Designing a minibinder for a DUF7768 domain-containing protein

The target is a DUF7768 domain-containing protein, with the sequence: MKEIQKRVYVATPYGALKCQDDMRDYLAQNIARQECIKIMHAGYEPVSAVLELSGKLDENTQRELALELGLKMLEECDHIYVCDHPDVKDSKGIAAELEYAKKLGLSQLKLNKNGSAELVLWM

The starting binder is: SRKEVVEAFLELGRKLGFTEEEIKELESLLEYLKKWYPEEDGFPTFVPYAVNIFEAHLHRALKRKASQ

Structure prediction before any mutation:
């Protein structure tokens, strides 16, 4: 039997975060790191555009490029996980990632209260 | 309770030397987070994100002190 570790795209907010501008990058990276750790504990390989692109481009001036690269990273994943942070609701980037994941047929992964993962069918 | 969590972070910030302006900013963001979750769901979701907010404020405060 071939063992394949599933990769989960970890969607977390960046531009939509309600915070002072001078802490946005630090806060976004900490949220992304924390969510990736939850996904690792659930038994998956996390993939985060926020962490991967950190320090490599300015999401404020290169927003379209950042989104394009994130969507390409999502294409390499088996599932998508959207964190429970309240600022997710205002994130156009996460909304685009969810729409693209649905188009690709990726299952959405949810975390239970005990940290275990559950795959959710698209509606 | 979520109120107790918020007060604990504010007290810790004061003990660590946050300015009154920093405390006001921290409180505003923590209250924002507190309002978004149902009471019964607050601890599994609210606390980790409250930690993230506190970490960001601590990082900024440490940078401020290092430049003094």
């Amino acid at each position: 039997m071939k063992e394949i570790q599933k990769r989960v795209y970890v969607a977390t907010p960046y531009g939509a975060l309600k915070c002072q501008d001078d802490m946005r990058d630090y806060l976004a990276q900490n949220i992304a790191r924390q969510e990736c750790i939850k996904i690792m504990h659930a038994g998956y390989e996390p993939v985060s555009a926020v962490l991967e692109l950190s320090g490599k481009l300015d999401e404020n001036t290169q927003r379209e490029l950042a989104l394009e690269l994130g969507l390409k990273m999502l294409e390499e994943c088996d599932h998508i996980y959207v964190c429970d942070h309240p600022d997710v609701k205002d994130s156009k980037g996460i909304a685009a990632e969810l729409e693209y994941a649905k188009k690709l047929g990726l299952s959405q992964l949810k975390l239970n209260k005990n940290g275990s993962a559950e795959l959710v069918l698209w509606m | 309770s979520r109120k107790e969590v918020v007060e604990a972070f504010l007290e810790l910030g004061r003990k660590l030397g946050f300015t009154e302006e920093e405390i006001k900013e921290l409180e505003s963001l923590l209250e924002y987070l507190k309002k978004w979750y149902p009471e019964e769901d607050g601890f599994p979701t609210f606390v980790p994100y409250a930690v993230n907010i506190f970490e960001a404020h601590l990082h900024r405060a440490l940078k401020r002190k290092a430049s003094q």

All structures and substitution effects described here are computed predictions, not measurements.

The first mutant carries Y49->T and H57->V, both in binder helix 3. Y49 hydrogen-bonds to target E35 and the backbone of target D84 and H85, while H57 rests on target M23. Introduced into this binder, the pair is a large predicted setback for binding. No reliable complex emerges, plausibly because threonine is too short to reach the tyrosine's partners, though valine may also contribute.

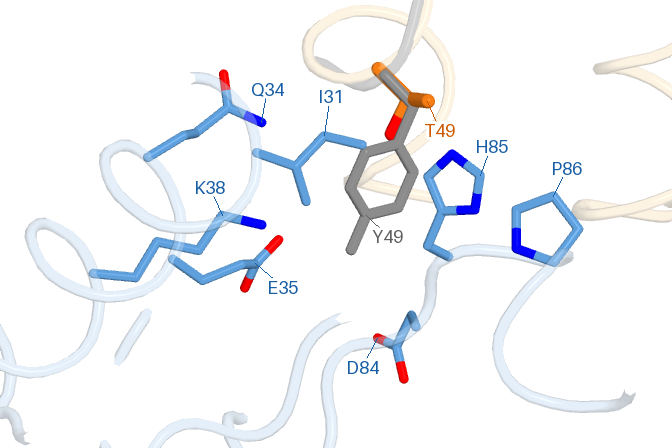
Y49->T is shown near target E35, D84 and H85, with the old side chain gray, the new one orange and target residues blue. The close-ups each come from a single predicted structure, whose polar contacts are dashed; the text follows the consensus of the predictions, so the two can differ.

The starting design remains the running best and next receives I53->M, A56->I and R60->T in helix 3. I53 touches target L27, A56 lies against target M23 and L27, and R60 touches target M23 and forms a salt bridge with target D22. With these substitutions, predicted binding comes out far weaker than for the running best. The binder's placement is uncertain, but isoleucine may crowd a space that suits alanine.

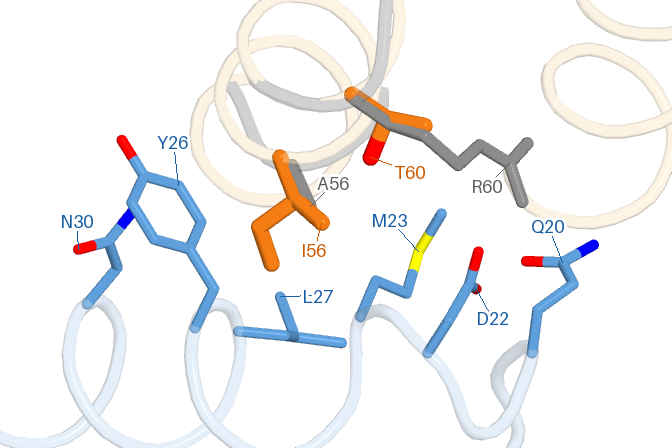
A56->I and R60->T are shown with target D22, M23, Y26 and L27.

The third mutant combines E25->M, Y37->F and Y49->T. E25, in helix 2, touches target Q20. Y37, in a loop, leans on target P86 and, like Y49, hydrogen-bonds to the backbone of target D84. This mutant is predicted to bind far less avidly than the running best. Its contacts cannot be trusted, but the removal of both tyrosine hydroxyls is a reasonable explanation.

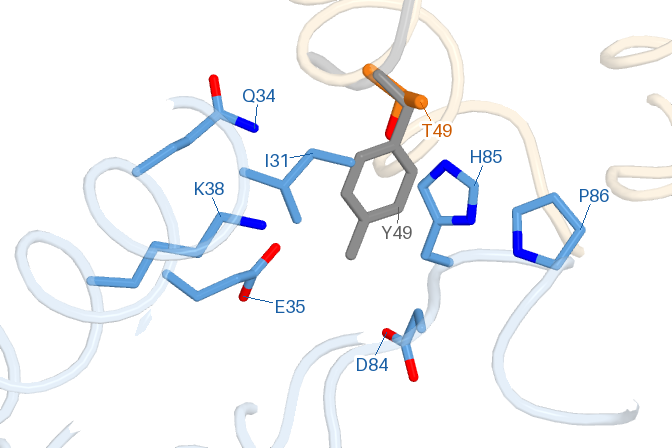
Y49->T is shown among target I31, E35, D84 and H85.

Next come L33->I, Y49->H and A56->W. They alter a helix 2 contact with target P86, the tyrosine bonded to target E35, and the alanine facing target M23 and L27. From what the model says, the combination likely diminishes binding greatly, leaving no convincing bound arrangement. Histidine keeps a ring but lacks tyrosine's reach, and tryptophan may be too bulky.

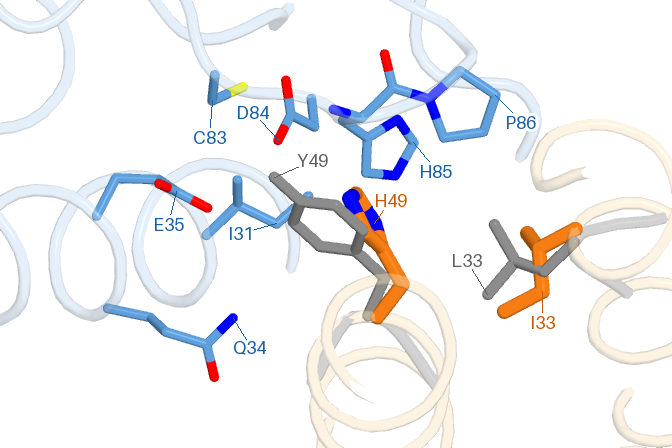
Y49->H and L33->I are shown beside target E35, D84, H85 and P86.

Another mutant makes E25->Q, Y37->F and R60->Q, at residues that meet target Q20, D84 and D22, respectively. With these substitutions, the modelled complex seems much more loosely bound, and its geometry is unclear. Phenylalanine cannot make Y37's hydrogen bond and glutamine cannot form a salt bridge, so either loss could matter.

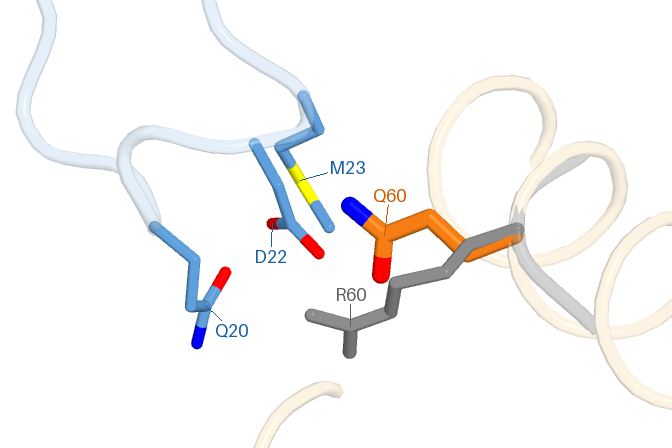
R60->Q is shown with target Q20, D22 and M23.

Y37->T and Y49->D replace both binder tyrosines along the target stretch from D84 to P86. With them in place, the binder is predicted to underperform the running best badly, without settling into a clear position. Both rings are gone, and aspartate may be repelled by the acidic target residues E35 and D84.

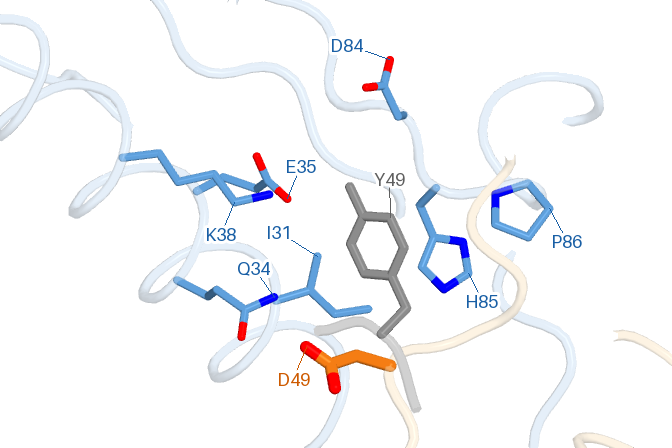
Y49->D is shown near target E35, K38, D84 and H85.

L33->A and E55->D shorten two side chains of the starting design. L33 touches target P86, and E55, in helix 3, hydrogen-bonds to target N30. Introduced together, they are a predicted setback for binding. No dependable structure shows why, although alanine offers the proline ring less nonpolar surface than leucine does.

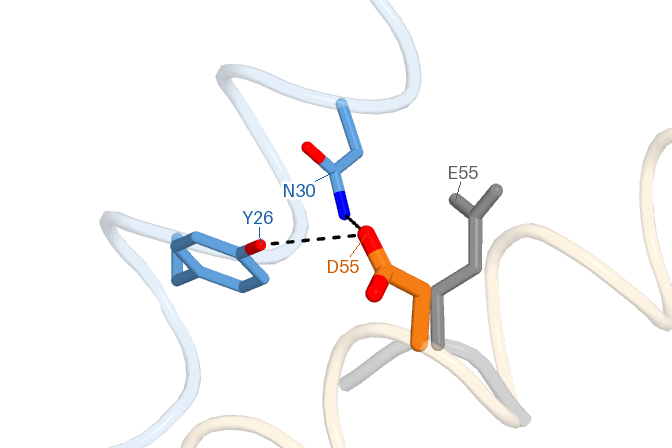
E55->D is shown with target Y26 and N30.

The eighth mutant pairs E55->D with R60->Q, changing the partners of target N30 and D22. With this pair, predicted binding comes out far stronger than for the running best, and both substitutions are carried forward. Binder D55 keeps the bond to target N30 and adds packing and a hydrogen bond with target Y26. Binder Q60 hydrogen-bonds to target D22 and lies against both it and target M23. The shorter side chains may fit this target helix more closely. Each appeared earlier in a weaker mutant, which casts suspicion on the accompanying substitutions, unless these two help only as a pair.

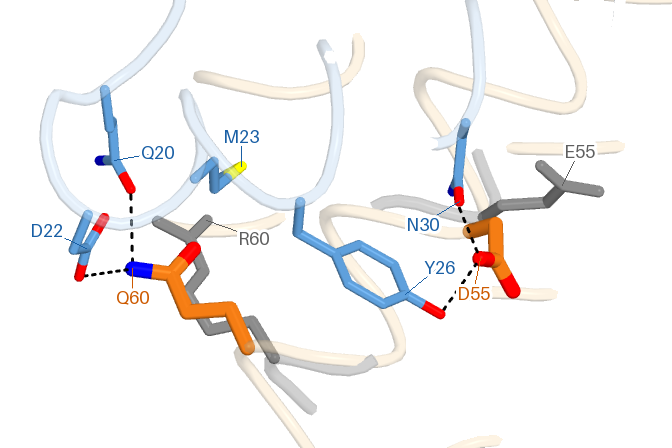
R60->Q and E55->D are shown along target D22, M23, Y26 and N30.

The new running best receives T45->S, N52->L and L62->E in helix 3. T45 touches target D84, N52 touches target N30 and I31 and hydrogen-bonds to target Q34, and L62 has no lasting target contact. This mutant is expected to bind about as well as the running best and is not kept. Binder S45 hydrogen-bonds to target D84, and binder L52 spreads over target N30, I31 and Q34. However, the bonds from binder D55 and Q60 to target N30 and D22 disappear, so gains and losses may cancel.

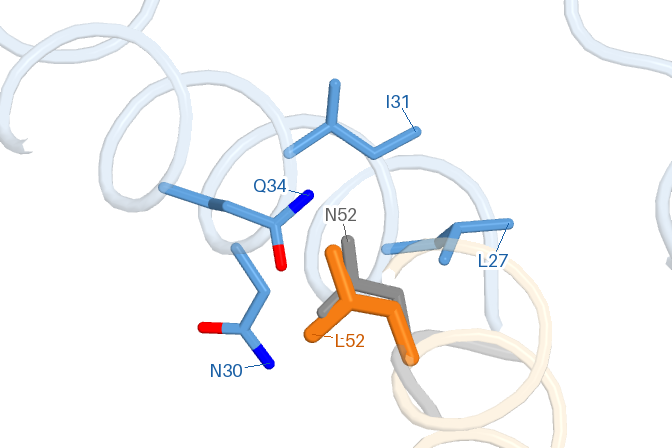
N52->L is shown with target L27, N30, I31 and Q34.

V6->I in helix 1 and E21->K in helix 2 change residues that make no consistent contact with the target. From what the model says, they likely diminish binding sharply, and the binder cannot be placed reliably. The interface contacts do not explain this result.

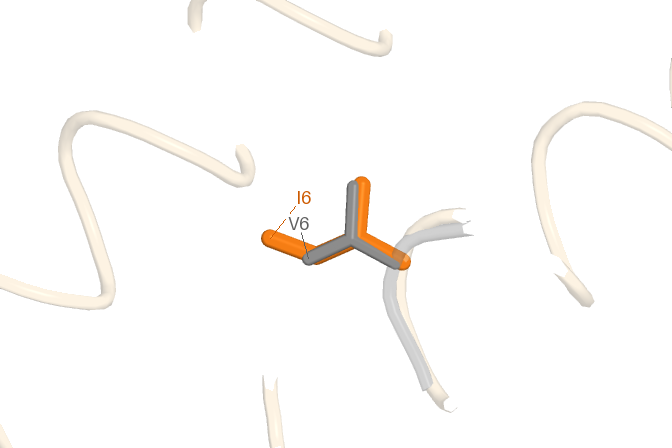
V6->I is shown with no target residue close enough to be drawn.

H57->I and Q60->K alter two binder residues resting on target M23, with Q60 also bonded to target D22. With this pair, the modelled complex seems much more loosely bound and poorly defined. Lysine could in principle pair with the target aspartate, but that possibility apparently does not offset losing the glutamine, the histidine or both.

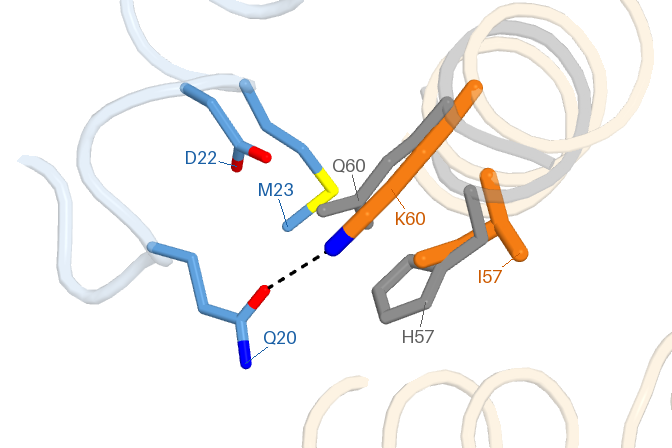
Q60->K and H57->I are shown near target Q20, D22 and M23.

The twelfth mutant carries P48->D, N52->L and I53->V in helix 3. P48 only grazes target Q34, N52 hydrogen-bonds to that same residue, and I53 now just brushes target L27. With these in place, the binder is predicted to fall far short of the running best, with no trustworthy contacts to inspect. Since N52->L was tolerated earlier, the other substitutions are likelier causes.

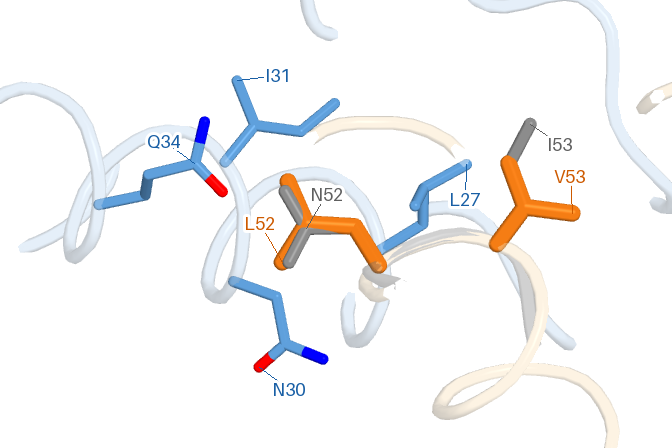
N52->L and I53->V are shown beside target L27, N30, I31 and Q34.

In helix 2, the next substitutions are E25->A, Y32->E and L33->A. E25 hydrogen-bonds to target Q20, Y32 lies on target K18 and P86 and bonds to target D87, and L33 also meets target P86. Introduced into this binder, they are a large predicted setback. The bound arrangement is uncertain, but they probably uncover the target proline and bring a negative charge near target D87.

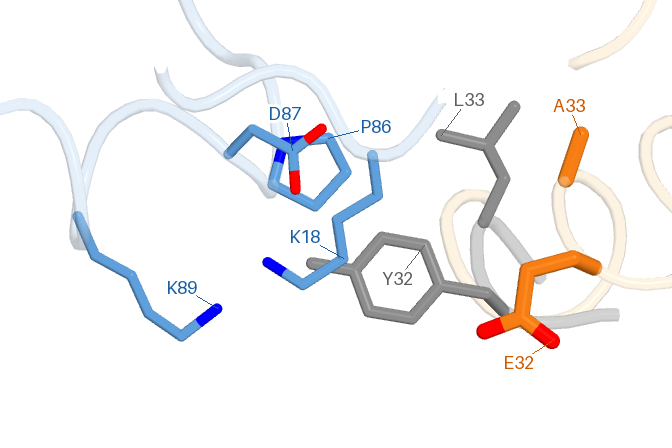
Y32->E and L33->A are shown with target K18, P86, D87 and K89.

L12->K, W36->A and N52->L place one substitution in each binder helix. L12 has no regular target partner, W36 covers target P86 and K89, and N52 bonds to target Q34. With these changes, predicted binding comes out stronger, and the mutant becomes the running best. Binder A36 still touches target P86, binder L52 contacts target N30, I31 and Q34, and binder K12 finds no stable partner. Binder Y32 gains a hydrogen bond to target K89, perhaps using room the tryptophan vacates, while binder E25 and D55 lose their bonds to target Q20 and N30. No single substitution can be credited.

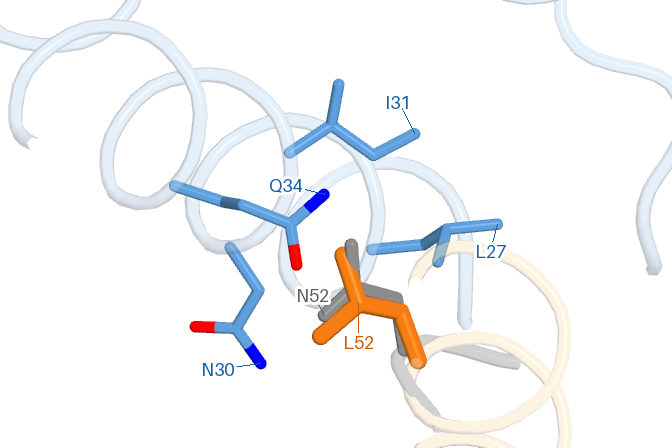
N52->L is shown against target N30, I31 and Q34.

This design then receives T45->S, P48->D and S67->A in helix 3. Here T45 touches and hydrogen-bonds to target D84, P48 scarcely reaches target Q34, and S67 has no persistent contact. The mutant is predicted to bind more avidly than the running best and replaces it. Binder S45 keeps the bond to target D84, binder D48 forms a salt bridge with target K38, and binder A67 stays uninvolved. Binder A56 gains contact with target Y26, while binder Y49 loses its bond to the backbone of target H85. The new charge pair is a plausible source of the gain, though it is not tested alone.

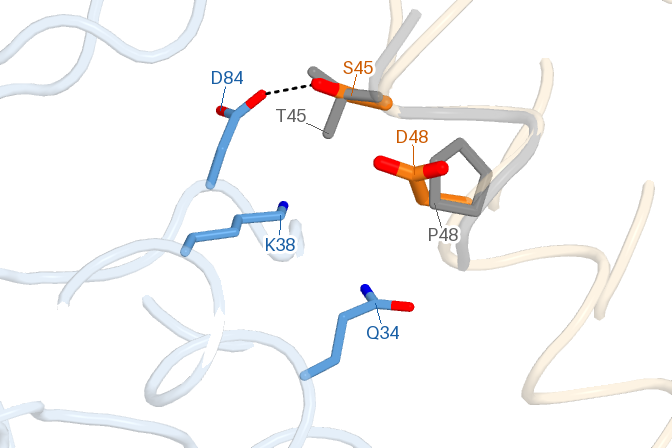
T45->S and P48->D are shown with target Q34, K38 and D84.

G13->A, Y37->F and I53->V follow. G13, in helix 1, has no sustained target contact, Y37 bonds to the backbone of target D84, and I53 touches target L27. From what the model says, the set likely diminishes binding greatly, and it is dropped. No credible complex results, but Y37->F and I53->V both recur from much weaker mutants, suggesting that the tyrosine's hydroxyl, the isoleucine's extra carbon or both matter.

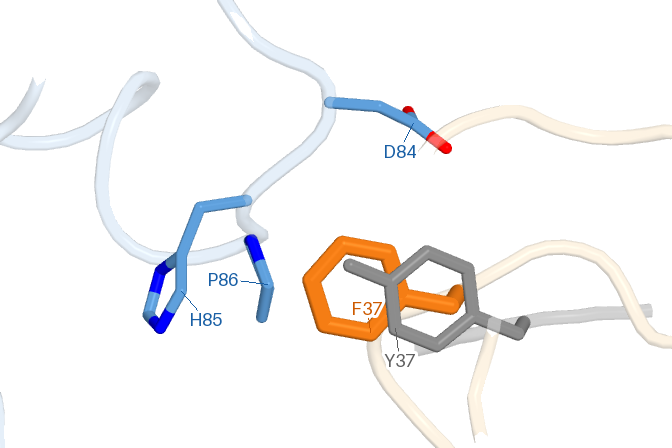
Y37->F is shown beside target D84, H85 and P86.

The overall best design carries L12->K, W36->A, T45->S, P48->D, N52->L, E55->D, R60->Q and S67->A. It has a confidently modelled interface and is predicted to bind far better than the start. Its sequence is: SRKEVVEAFLEKGRKLGFTEEEIKELESLLEYLKKAYPEEDGFPSFVDYAVLIFDAHLHQALKRKAAQ

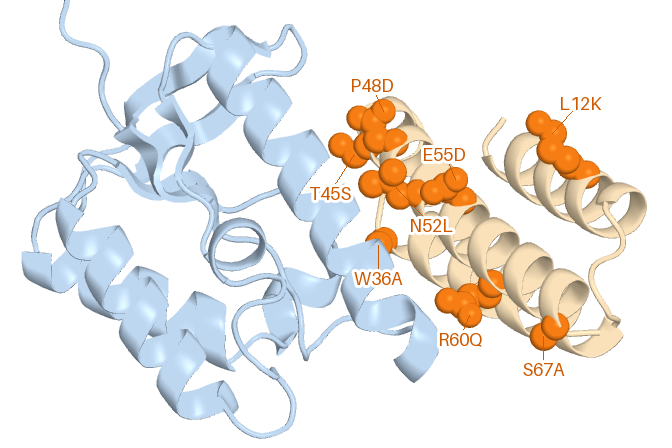
The final complex is shown with the target pale blue, the binder pale orange and side chains that differ from the start as orange spheres.

Against this target, the predictions favor tyrosines at binder positions 32, 37 and 49, which pack along the target's D84 to D87 stretch and hydrogen-bond to target D87, the D84 backbone and E35, respectively. Binder L33 covers target P86, and alanine suffices at position 36. Toward target M23, L27 and I31, they favor a close fit from binder L52, I53, a small A56 and H57. Around that core, the preferred binder residues are polar: S45 for target D84, D48 for target K38, D55 for target Y26 and Q60 for target D22.

The predictions argue against replacing those tyrosines, shrinking binder L33 or I53, enlarging A56, or giving position 57 a branched aliphatic side chain. Because every mutant combines substitutions, these preferences are inferences from groups of changes, firmest where the pattern repeats, as at binder Y37 and Y49.